User: The target is zebrafish leucine-rich repeat-containing protein 39 (lrrc39): MTGVTVCCGTVNSIKALWETRIKKTKDDLKKEKEQKDRRAVGRLTGAWEDRIILAKLKEKIVTEEGRVILRIEKEEWKTLPPALVQLSQIQEWQLHRIGLQRIPRFISSFQSLIVLDLSRNSVTEIPKEIGKLTRLRELLLSYNRVSYVPEELGCCENLEKLELAMNRDLDELPTQLSNLKKLSHLDLSMNQFTTIPDCVVNLPSLEWLDMGSNILETLPDNIHRMEKLHTLWLPRNELEYLPDNISRMKSLDTLVLSKNKLRDIPPLMEGMSNLRFVNFRDNPLTYDVTLPDLNEDVEEEENDREMFGREFMNFYIQEARKRGSQNFTSVLNVMLEGVSETA

The starting nanobody is: EVQVVESGGGLVQPGGSLRLSCAASGFTFSRYSYAMAWYRQAPGNQHERVAIITSGGSTNYPDSVKGRFTISRDNAKNTGYLQMNSLKSEDTAVYYCAARYWTEGYRPEYDYWGQGTQVTVSS

This is the structural model for those sequences.
Amino acid sequence: MTGVTVCCGTVNSIKALWETRIKKTKDDLKKEKEQKDRRAVGRLTGAWEDRIILAKLKEKIVTEEGRVILRIEKEEWKTLPPALVQLSQIQEWQLHRIGLQRIPRFISSFQSLIVLDLSRNSVTEIPKEIGKLTRLRELLLSYNRVSYVPEELGCCENLEKLELAMNRDLDELPTQLSNLKKLSHLDLSMNQFTTIPDCVVNLPSLEWLDMGSNILETLPDNIHRMEKLHTLWLPRNELEYLPDNISRMKSLDTLVLSKNKLRDIPPLMEGMSNLRFVNFRDNPLTYDVTLPDLNEDVEEEENDREMFGREFMNFYIQEARKRGSQNFTSVLNVMLEGVSETA
Amino acid sequence: EVQVVESGGGLVQPGGSLRLSCAASGFTFSRYSYAMAWYRQAPGNQHERVAIITSGGSTNYPDSVKGRFTISRDNAKNTGYLQMNSLKSEDTAVYYCAARYWTEGYRPEYDYWGQGTQVTVSS
């Protein structure tokens, strides 16, 4: 029981609430029947509306590969009715383009929920009750209006995938996000981050990070703590330099830095043996270098990626070293000759 | 169309202070999110971002001005400010305000720059 944290709430509390609602519903139906018997024509409009809504929701449930899925697309549901709690066995919500404005607090009743996909809605807030979803593996909220992520999201101990792309006012994350020990995929693209948050750098299992189209000017010096990161997307930012410690990212395979303000490439990156794909396209690099093979393949997009790969990076570093070394060697030789003469 | 206009530049002695203003206009009254930044350029140098404030209020500064410059904004007036304290001769530059802003489609496709305001720090 020590694995059940205060952030996740108690199963017994949720179960008790669920059982109370079942009993209340049964009692209400019994009262409805008795009231109808007392009138020639009984009219209980609220109870009929709940039944109609629940019937509509049941029509949206599909079963695919053993999973119970609530699927609603392109149908207006600005809010979700409380009657939905009666279907708490649902394992996935796939609710796209329904105009949803908020995640209901009764989300905590959906203890079987594995995937919460609310992409392309109008959600402004993630409720703290999200932290009670301890089986949740994927939370997809891209193309919404989330401006704040609650610390309770750190209680979703099984979360593997978090997408918050295009939440245009999002610019920070709670420190507790680093508690997500299984988070391997994080999309924070198209937001207003000015730095990579410390909590992101401290995610122990992160393998894939997209922070493209933000307002990053620098990367943290401790970026090498991201020991499992394979893929880092940082295009369309305002990066002016890379920290030397980026060369210590031993798992990094793919690094996209196109459309930044980089003037140079750290020389130690030459030793990054796992780096297969690197893109420095559209940066104001100090030296203009040309590989012979680039001229024949430059017009093809896929070839452009390979031409800007490790071979280009290493060639650039070698040329920068040669040109800088010539200037430095000349200055050093003058200084050493001066010291020898005075000594 | 969004327009930005800088003001408040001038001549000041080392150690002095100036407050720059950046008035943004051209909104239709609708829900927009924007970031506002200050850049500077001295003769012979490239543009340097010296401050940014996001729509959520987060701020960032380079080490060269951190602790001396403070960016702020008044959303009701669509105006941003750059308070520059403890000015040094190396702060002499043309200062530009820029606004980046999200419209329909939720893309940051628009960047708007002013014409600049001169700040001269001389003894």
């Amino acid at each position: 029981m020590t694995g059940v944290t205060v952030c996740c709430g108690t199963v017994n509390s949720i179960k008790a609430l669920w059982e109370t609602r079942i009993k209340k519903t049964k009692d209400d139906l019994k009262k409805e029947k008795e009231q109808k018997d007392r009138r020639a024509v009984g009219r209980l409009t609220g109870a009929w509306e709940d039944r109609i809504i629940l019937a509509k929701l049941k029509e949206k449930i599909v079963t695919e590969e053993g999973r119970v899925i609530l699927r609603i697309e392109k149908e207006e549901w600005k809010t979700l009715p409380p009657a939905l709690v009666q279907l708490s066995q649902i394992q996935e919500w796939q609710l796209h383009r329904i105009g949803l404005q908020r995640i209901p607090r009764f989300i905590s009743s959906f203890q079987s929920l594995i995937v919460l996909d609310l992409s392309r809605n109008s959600v402004t807030e993630i409720p703290k009750e999200i932290g009670k979803l301890t089986r949740l593996r994927e939370l997809l909220l891209s193309y919404n209006r989330v401006s704040y992520v609650p610390e309770e999201l750190g209680c979703c101990e099984n979360l593997e995938k978090l997408e918050l792309a295009m939440n245009r006012d999002l610019d920070e994350l709670p420190t507790q996000l680093s508690n997500l020990k299984k988070l391997s995929h994080l999309d924070l693209s198209m937001n207003q981050f000015t730095t990579i948050p410390d909590c992101v750098v401290n995610l122990p299992s992160l393998e894939w990070l997209d922070m493209g189209s933000n307002i990053l000017e620098t990367l943290p010096d401790n970026i090498h703590r991201m020991e499992k990161l394979h893929t880092l997307w940082l295009p369309r930012n305002e990066l002016e330099y890379l920290p030397d410690n980026i060369s210590r990212m031993k798992s990094l395979d793919t690094l996209v830095l196109s459309k930044n303000k980089l003037r140079d490439i750290p020389p130690l990156m030459e030793g990054m043996s796992n780096l297969r794909f690197v893109n420095f396209r559209d940066n104001p690099l100090t030296y203009d270098v040309t590989l012979p093979d680039l001229n024949e393949d430059v017009e093809e997009e896929e070839n452009d990626r390979e031409m800007f790969g490790r071979e280009f990076m290493n060639f650039y570093i070698q040329e920068a070293r040669k040109r800088g070394s010539q200037n430095f060697t000349s200055v050093l030789n003058v200084m050493l000759e001066g010291v020898s003469e005075t000594a | 169309e969004v327009q930005v206009v800088e003001s408040g530049g001038g001549l000041v002695q080392p150690g002095g202070s100036l407050r720059l203003s950046c008035a943004a206009s051209g909104f239709t009254f609708s829900r927009y999110s924007y970031a506002m930044a200050w850049y500077r350029q001295a003769p012979g140098n490239q543009h340097e971002r010296v401050a940014i404030i996001t729509s959520g209020g987060s701020t960032n500064y380079p080490d060269s001005v951190k602790g001396r410059f403070t960016i702020s904004r008044d959303n009701a007036k669509n105006t941003g400010y750059l308070q520059m304290n403890s000015l040094k001769s190396e702060d002499t530059a043309v200062y530009y305000c820029a606004a980046r802003y999200w419209t329909e489609g939720y893309r940051p496709e628009y960047d708007y720059w002013g014409q600049g305001t001169q700040v001269t720090v001389s003894s």

All structures and binding outcomes here are computed predictions, not measurements.

Is the T103G/G105S mutant a poorer binder than the starting design?

Model: No, it is predicted to bind slightly better. Binder Thr103 only grazes target Arg168, whereas Gly103 hydrogen-bonds to it through the backbone, perhaps helped by glycine's flexibility. Binder Ser33 loses its own hydrogen bond to that arginine, and position 105 stays peripheral. This becomes the parent sequence.

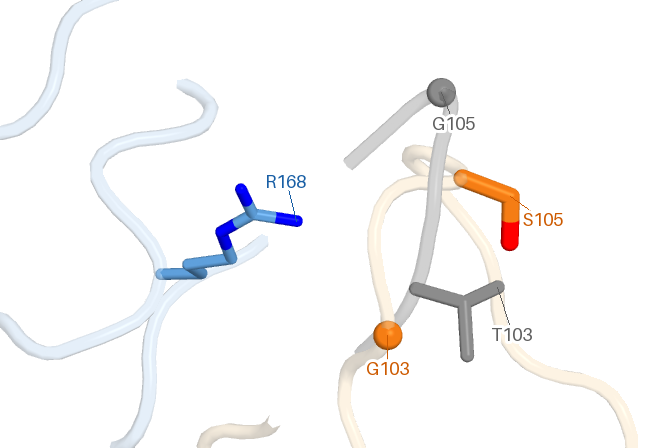
T103G/G105S beside target Arg168, with old side chains gray, new ones orange and target residues blue. These views use one predicted model apiece and draw its polar contacts as dashes; a bond that most other predictions lack is treated as absent in the text.

User: How does I52V/S105G look for binding?

Model: Promising: predicted binding improves. The smaller Val52 still rests against target Thr194 but no longer reaches Ile215, while binder position 105 skims target Met166 either way. These contacts don't explain the gain. Both swaps carry forward.

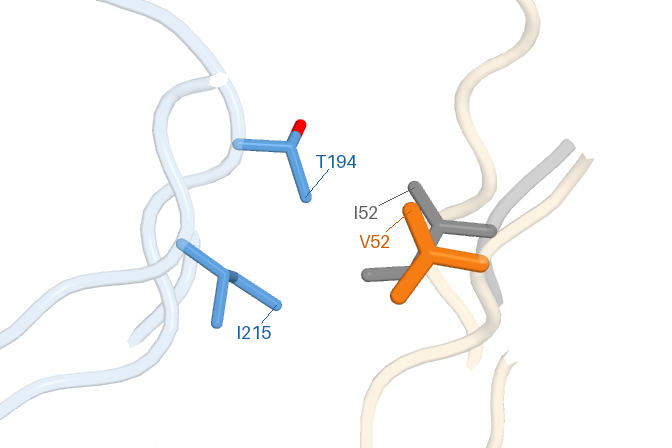
I52V with target Thr194 and Ile215.

User: Can V52I/N60T be regarded as beneficial for engaging the target?

Model: No, it is predicted to be detrimental. Ile52 leans on target Ile215 instead of Thr194, and Thr60 hydrogen-bonds to Thr194 where Asn60 packed. Binder Arg49 loses its hydrogen bond to the target's Ile215 backbone, a possible cost. The parent sequence stays.

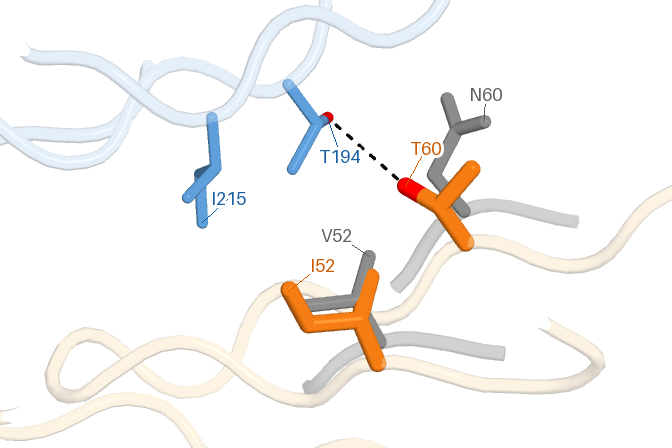
V52I/N60T with target Thr194 and Ile215.

User: Is V52I/Y101F a poorer binder than the parent sequence?

Model: Yes, it is modelled as poorer and is dropped. Phe101 lacks tyrosine's hydroxyl and loses the hydrogen bond to target Arg168. Ile52 again trades target Thr194 for Ile215, and binder Gln46 stops hydrogen-bonding to target Arg263, so the blame can't be assigned to one swap.

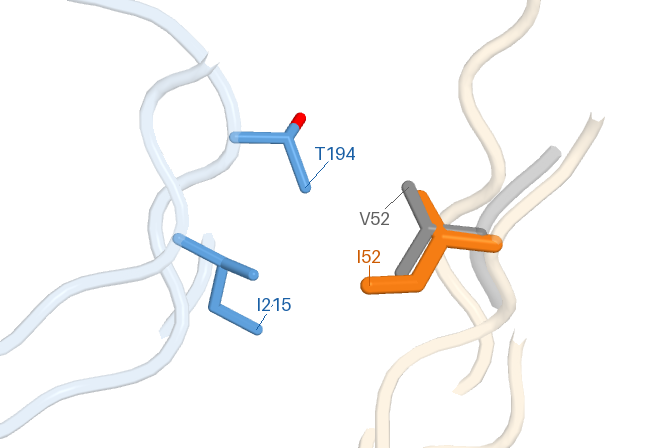
V52I near target Thr194 and Ile215.

User: How does V52I/R107Y look?

Model: Poor; computed binding deteriorates. Arg107 only brushes the target, while Tyr107 lies against its Met190, Ser213 and Arg236, and Ile52 moves onto its Ile215. However, binder Gln46 loses its hydrogen bond to target Arg263, and binder Ser58 its packing against target Asp171, which may outweigh the additions. Neither swap is kept.

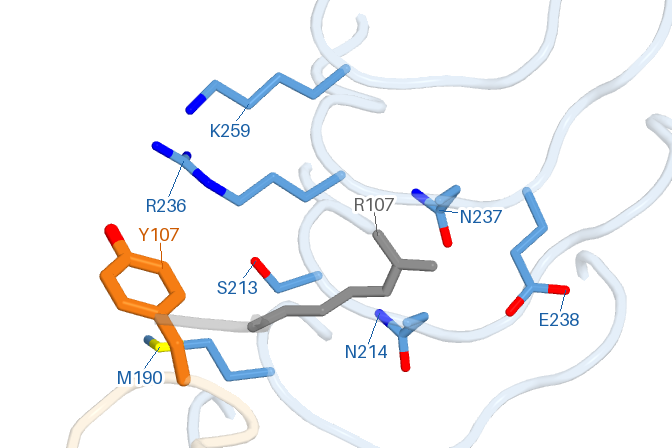
R107Y among target residues including Met190, Ser213 and Arg236.

User: Is R31S/Y32G/V52I beneficial?

Model: No, it is predicted to be inconsequential. Binder positions 31 and 32 make no lasting contact before or after. Ile52 spans target Thr194 and Ile215, but the same binder Gln46 and Ser58 contacts lapse, so gains and losses may cancel. The parent sequence stands.

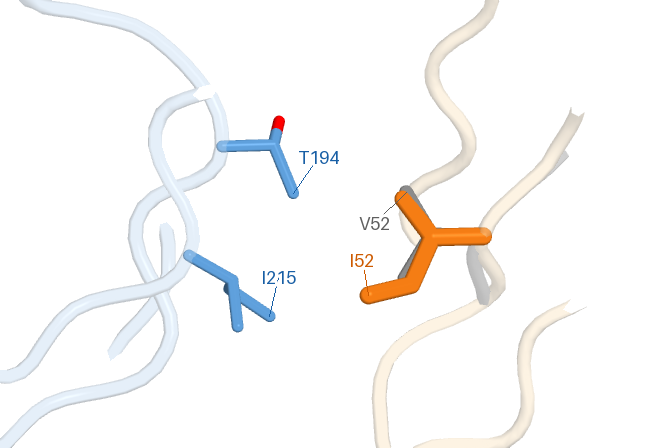
V52I alongside target Thr194 and Ile215.

User: Is A35T/V52I a poorer binder?

Model: Yes, far poorer in the prediction, and it is discarded. The nanobody can't be placed reliably, leaving no new contacts to read. Binder Ala35 sits at the edge of target Gln192 and Ile215, where a branched threonine may not fit. Since Ile52 is tolerated in other mutants, A35T is the likelier cause.

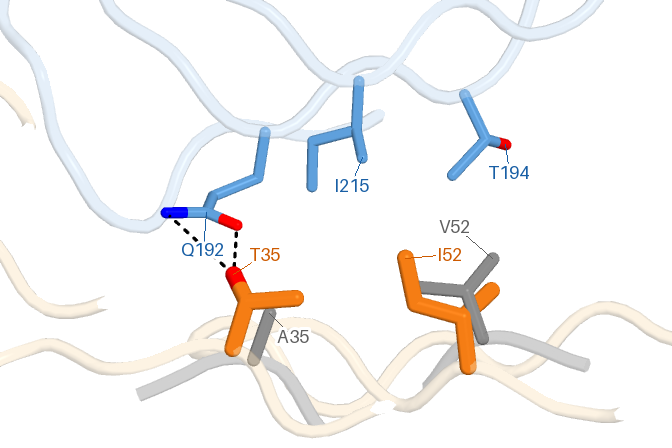
A35T/V52I with target Gln192, Thr194 and Ile215.

User: How does V52I/G56K look for binding?

Model: Promising: modelled binding improves, with a shift in pose. Gly56 hardly reaches target Asp171, but Lys56 forms salt bridges with target Asp171 and Glu172, lies along Asp169 and hydrogen-bonds to the Ser147 backbone. A positive charge plausibly suits this acidic patch, though Ile52, adding target Ile215 to its Thr194 contact, may contribute. Both swaps enter the parent sequence.

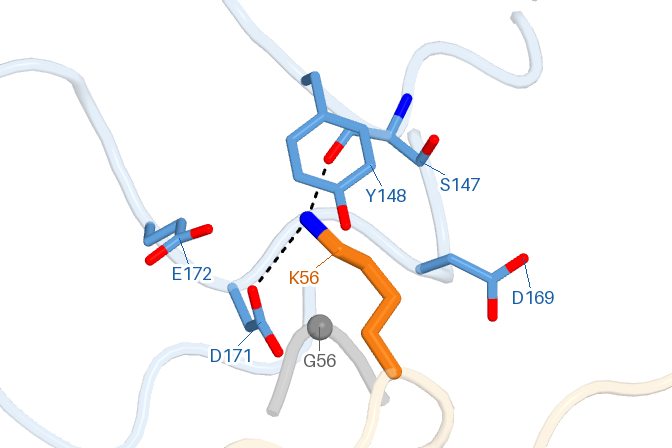
G56K with target Ser147, Tyr148, Asp169, Asp171 and Glu172.

User: Can R31S/Y32G be regarded as beneficial in this background?

Model: Yes, it is predicted to be beneficial, and is kept. Neither position holds the target before or after, so the effect seems indirect, perhaps through loop shape. Binder Trp102 gains a hydrogen bond to the target's Asn191 backbone, and binder Asp111 no longer sits near the like-charged target Glu238.

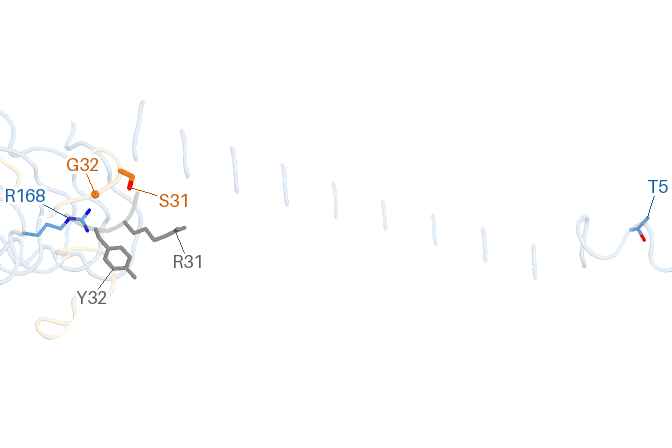
R31S/Y32G with target Thr5 and Arg168.

User: Is K56R a poorer binder than the parent sequence?

Model: Yes, it is expected to bind less well, so Lys56 stays. Arginine makes the same contacts with the acidic patch, but its bulkier head may disturb the surroundings. Binder Ser33 and Thr54 stop packing against target Arg168 and Asp171, respectively, and binder Trp102 loses its new hydrogen bond.

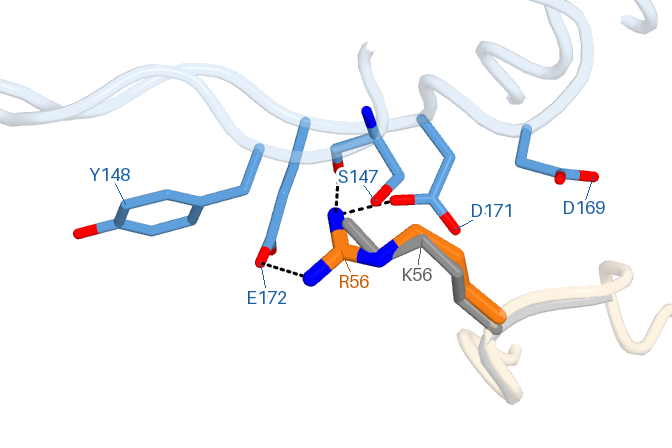
K56R with target Ser147, Tyr148, Asp169, Asp171 and Glu172.

User: How does G105Y/Y106G/R107Y look?

Model: Unremarkable, with predicted binding about unchanged. Removing Tyr106 sacrifices packing against target Met166, Met190 and Ser213, plus a hydrogen bond to the Ser213 backbone. Previously unengaged, binder positions 105 and 107 now set tyrosines against target Lys26, with Tyr107 also reaching target Ile22, which may compensate. The parent sequence is retained.

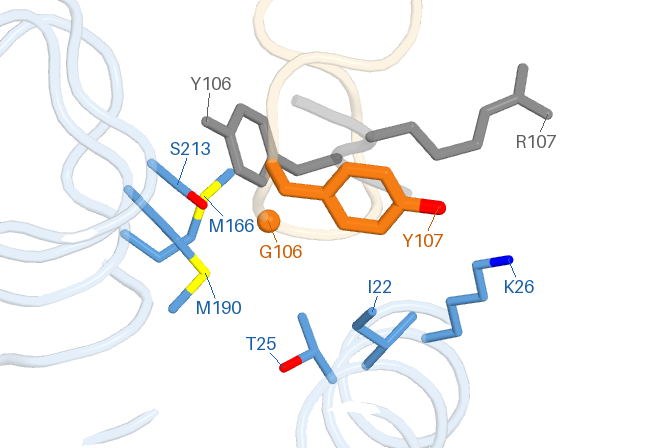
Y106G/R107Y near target Ile22, Lys26, Met166 and Met190, with the old binder overlaid on the new pose.

User: Does K56Y/R100A/W102H benefit engagement?

Model: No, it is predicted to be highly detrimental and is rejected. It removes binder Lys56's salt bridges, Arg100's light contacts and Trp102's packing against target Arg168, Asn191, Gln192 and Ile215. The nanobody docks differently, with Tyr56 on target Trp77, Ala100 on target Thr45 and His102 hydrogen-bonded to target Glu49. Lost anchors probably explain this, though no swap is isolated.

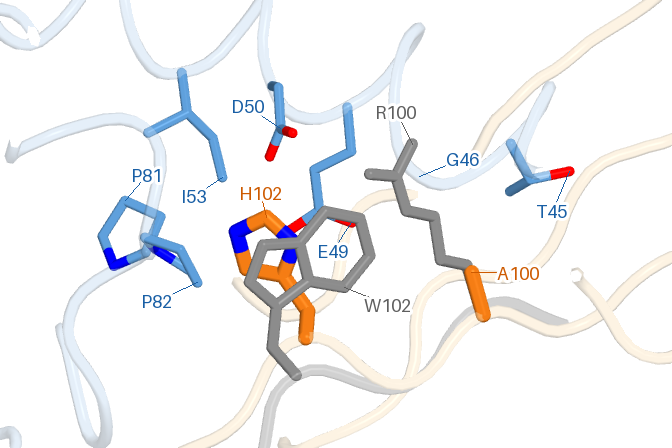
R100A/W102H near target Thr45, Glu49, Ile53 and Pro81, with the old binder overlaid on the new pose.

User: Is T54H/S55L/E104Q a poorer binder?

Model: Yes, predicted binding is far poorer, and no trustworthy docking emerges. In the parent sequence, which stays, Thr54 hydrogen-bonds to target Asp171 and Ser55 to target Asp169 and Gln192, while Glu104 only skims target Arg168. Replacing small hydroxyl side chains with bulky ones probably disrupts that polar network.

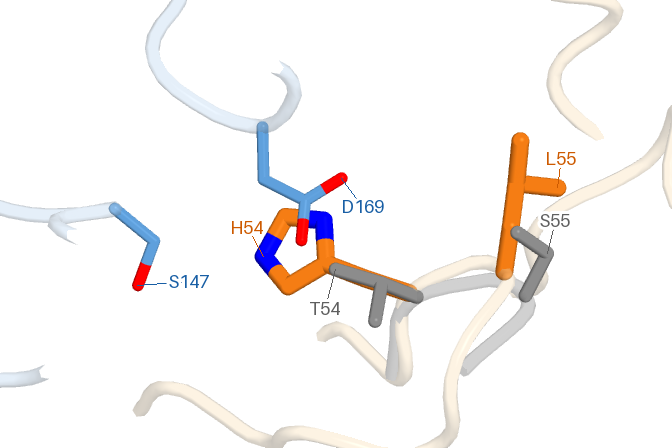
T54H/S55L near target Ser147 and Asp169, with the old binder overlaid on the new pose.

User: How does P62K/G105Y/Y106G/R107Y look for binding?

Model: Mildly promising: computed binding improves slightly. Framework Pro62 scarcely meets target Glu217, whereas Lys62 forms salt bridges with target Glu217 and Glu240. Binder residues 105 to 107 touch lightly at most, having lost Tyr106's packing. Those loop swaps were neutral by themselves, so the gain points to Lys62. All four carry forward.

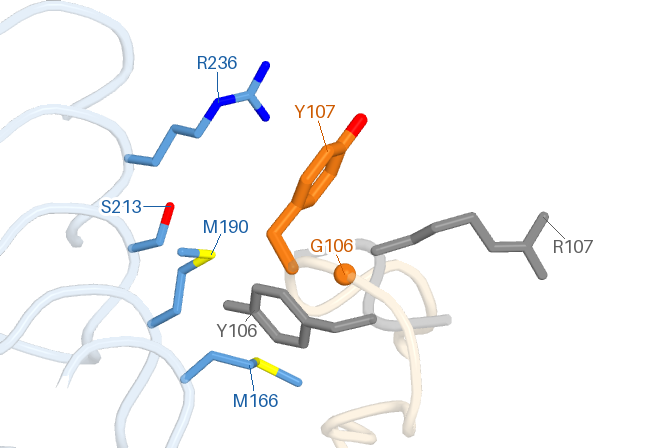
Y106G/R107Y with target Met166, Met190, Ser213 and Arg236.

User: Can T54H alone be regarded as beneficial?

Model: No, it is modelled as severely detrimental, so Thr54 stays. His54 still lies against target Asp171 and Gln192, but hydrogen-bonds to Gln192 instead of Asp171. Binder Ile52 loses its packing against target Ile215, binder Lys56 that against target Asp169, and binder Lys62 its salt bridge to target Glu240. The ring may be too large for this spot.

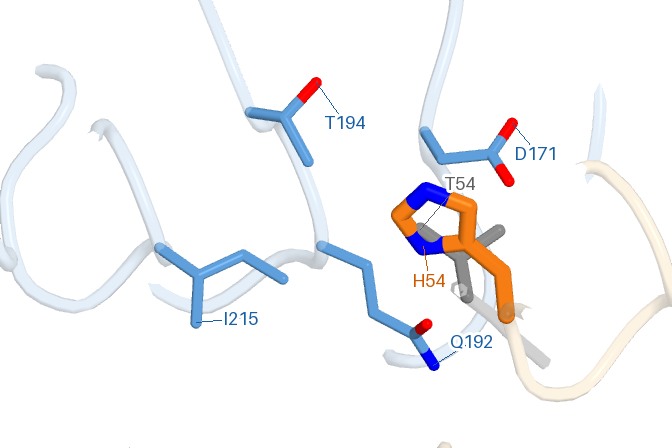
T54H with target Asp171, Gln192, Thr194 and Ile215.

User: Is S33N a poorer binder than the parent sequence?

Model: Yes, it is predicted to be poorer and is not kept. Like serine, Asn33 rests against target Arg168, but its hydrogen bond to target Asp169 now comes from the backbone. Binder Trp102 also loses its packing against target Asn191. The shorter serine seems to fit better.

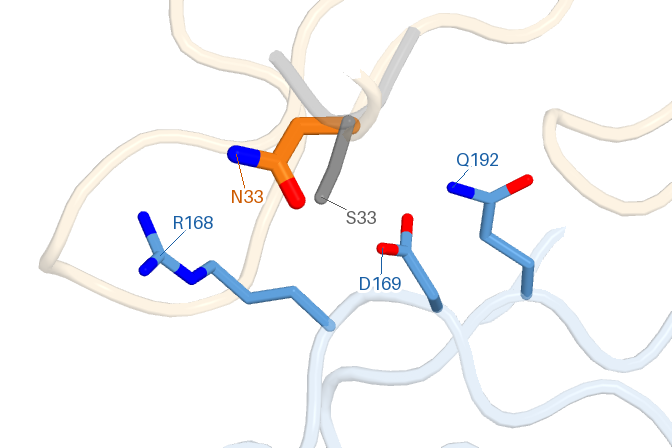
S33N with target Arg168, Asp169 and Gln192.

User: Which design is best overall?

Model: The one carrying R31S/Y32G/G56K/P62K/T103G/G105Y/Y106G/R107Y, which is predicted to bind far better than the start and has a confidently modelled interface.

Its sequence is: EVQVVESGGGLVQPGGSLRLSCAASGFTFSSGSYAMAWYRQAPGNQHERVAIITSKGSTNYKDSVKGRFTISRDNAKNTGYLQMNSLKSEDTAVYYCAARYWGEYGYPEYDYWGQGTQVTVSS

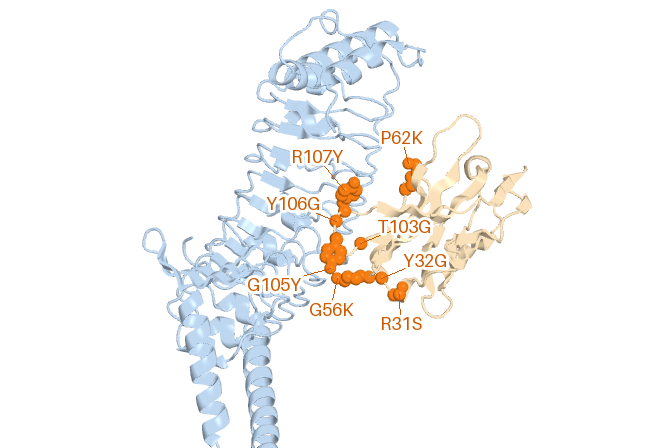
The whole final complex, with the target pale blue, the binder pale orange and side chains that differ from the start as orange spheres.

User: What does this target want from a binder?

Model: The predictions favor small hydroxyl side chains at binder positions 33, 54, 55 and 58, hydrogen-bonding around target Asp169, Asp171 and Gln192. They also favor positive charges facing acidic patches: Lys56 at target Asp171, Lys62 at target Glu217 and Glu240, and Arg49 and Arg100 at target Glu238.

Binder Trp102 and Ile52 supply hydrophobic packing around target Ile215, although valine also serves at 52, and binder Asn60 rests on target Thr194. Framework Tyr39 and Gln46 add hydrogen bonds to target Glu238 and Arg263. Several of these roles rest on modelled contacts alone, as positions 39, 46, 49 and 58 are never varied.

The predictions disfavor histidine at 54, asparagine at 33 and arginine in place of Lys56, and probably extra bulk at 35 or 55 and the loss of Trp102. Binder positions 105 to 107 are more forgiving, but added contacts there don't reliably improve predicted binding.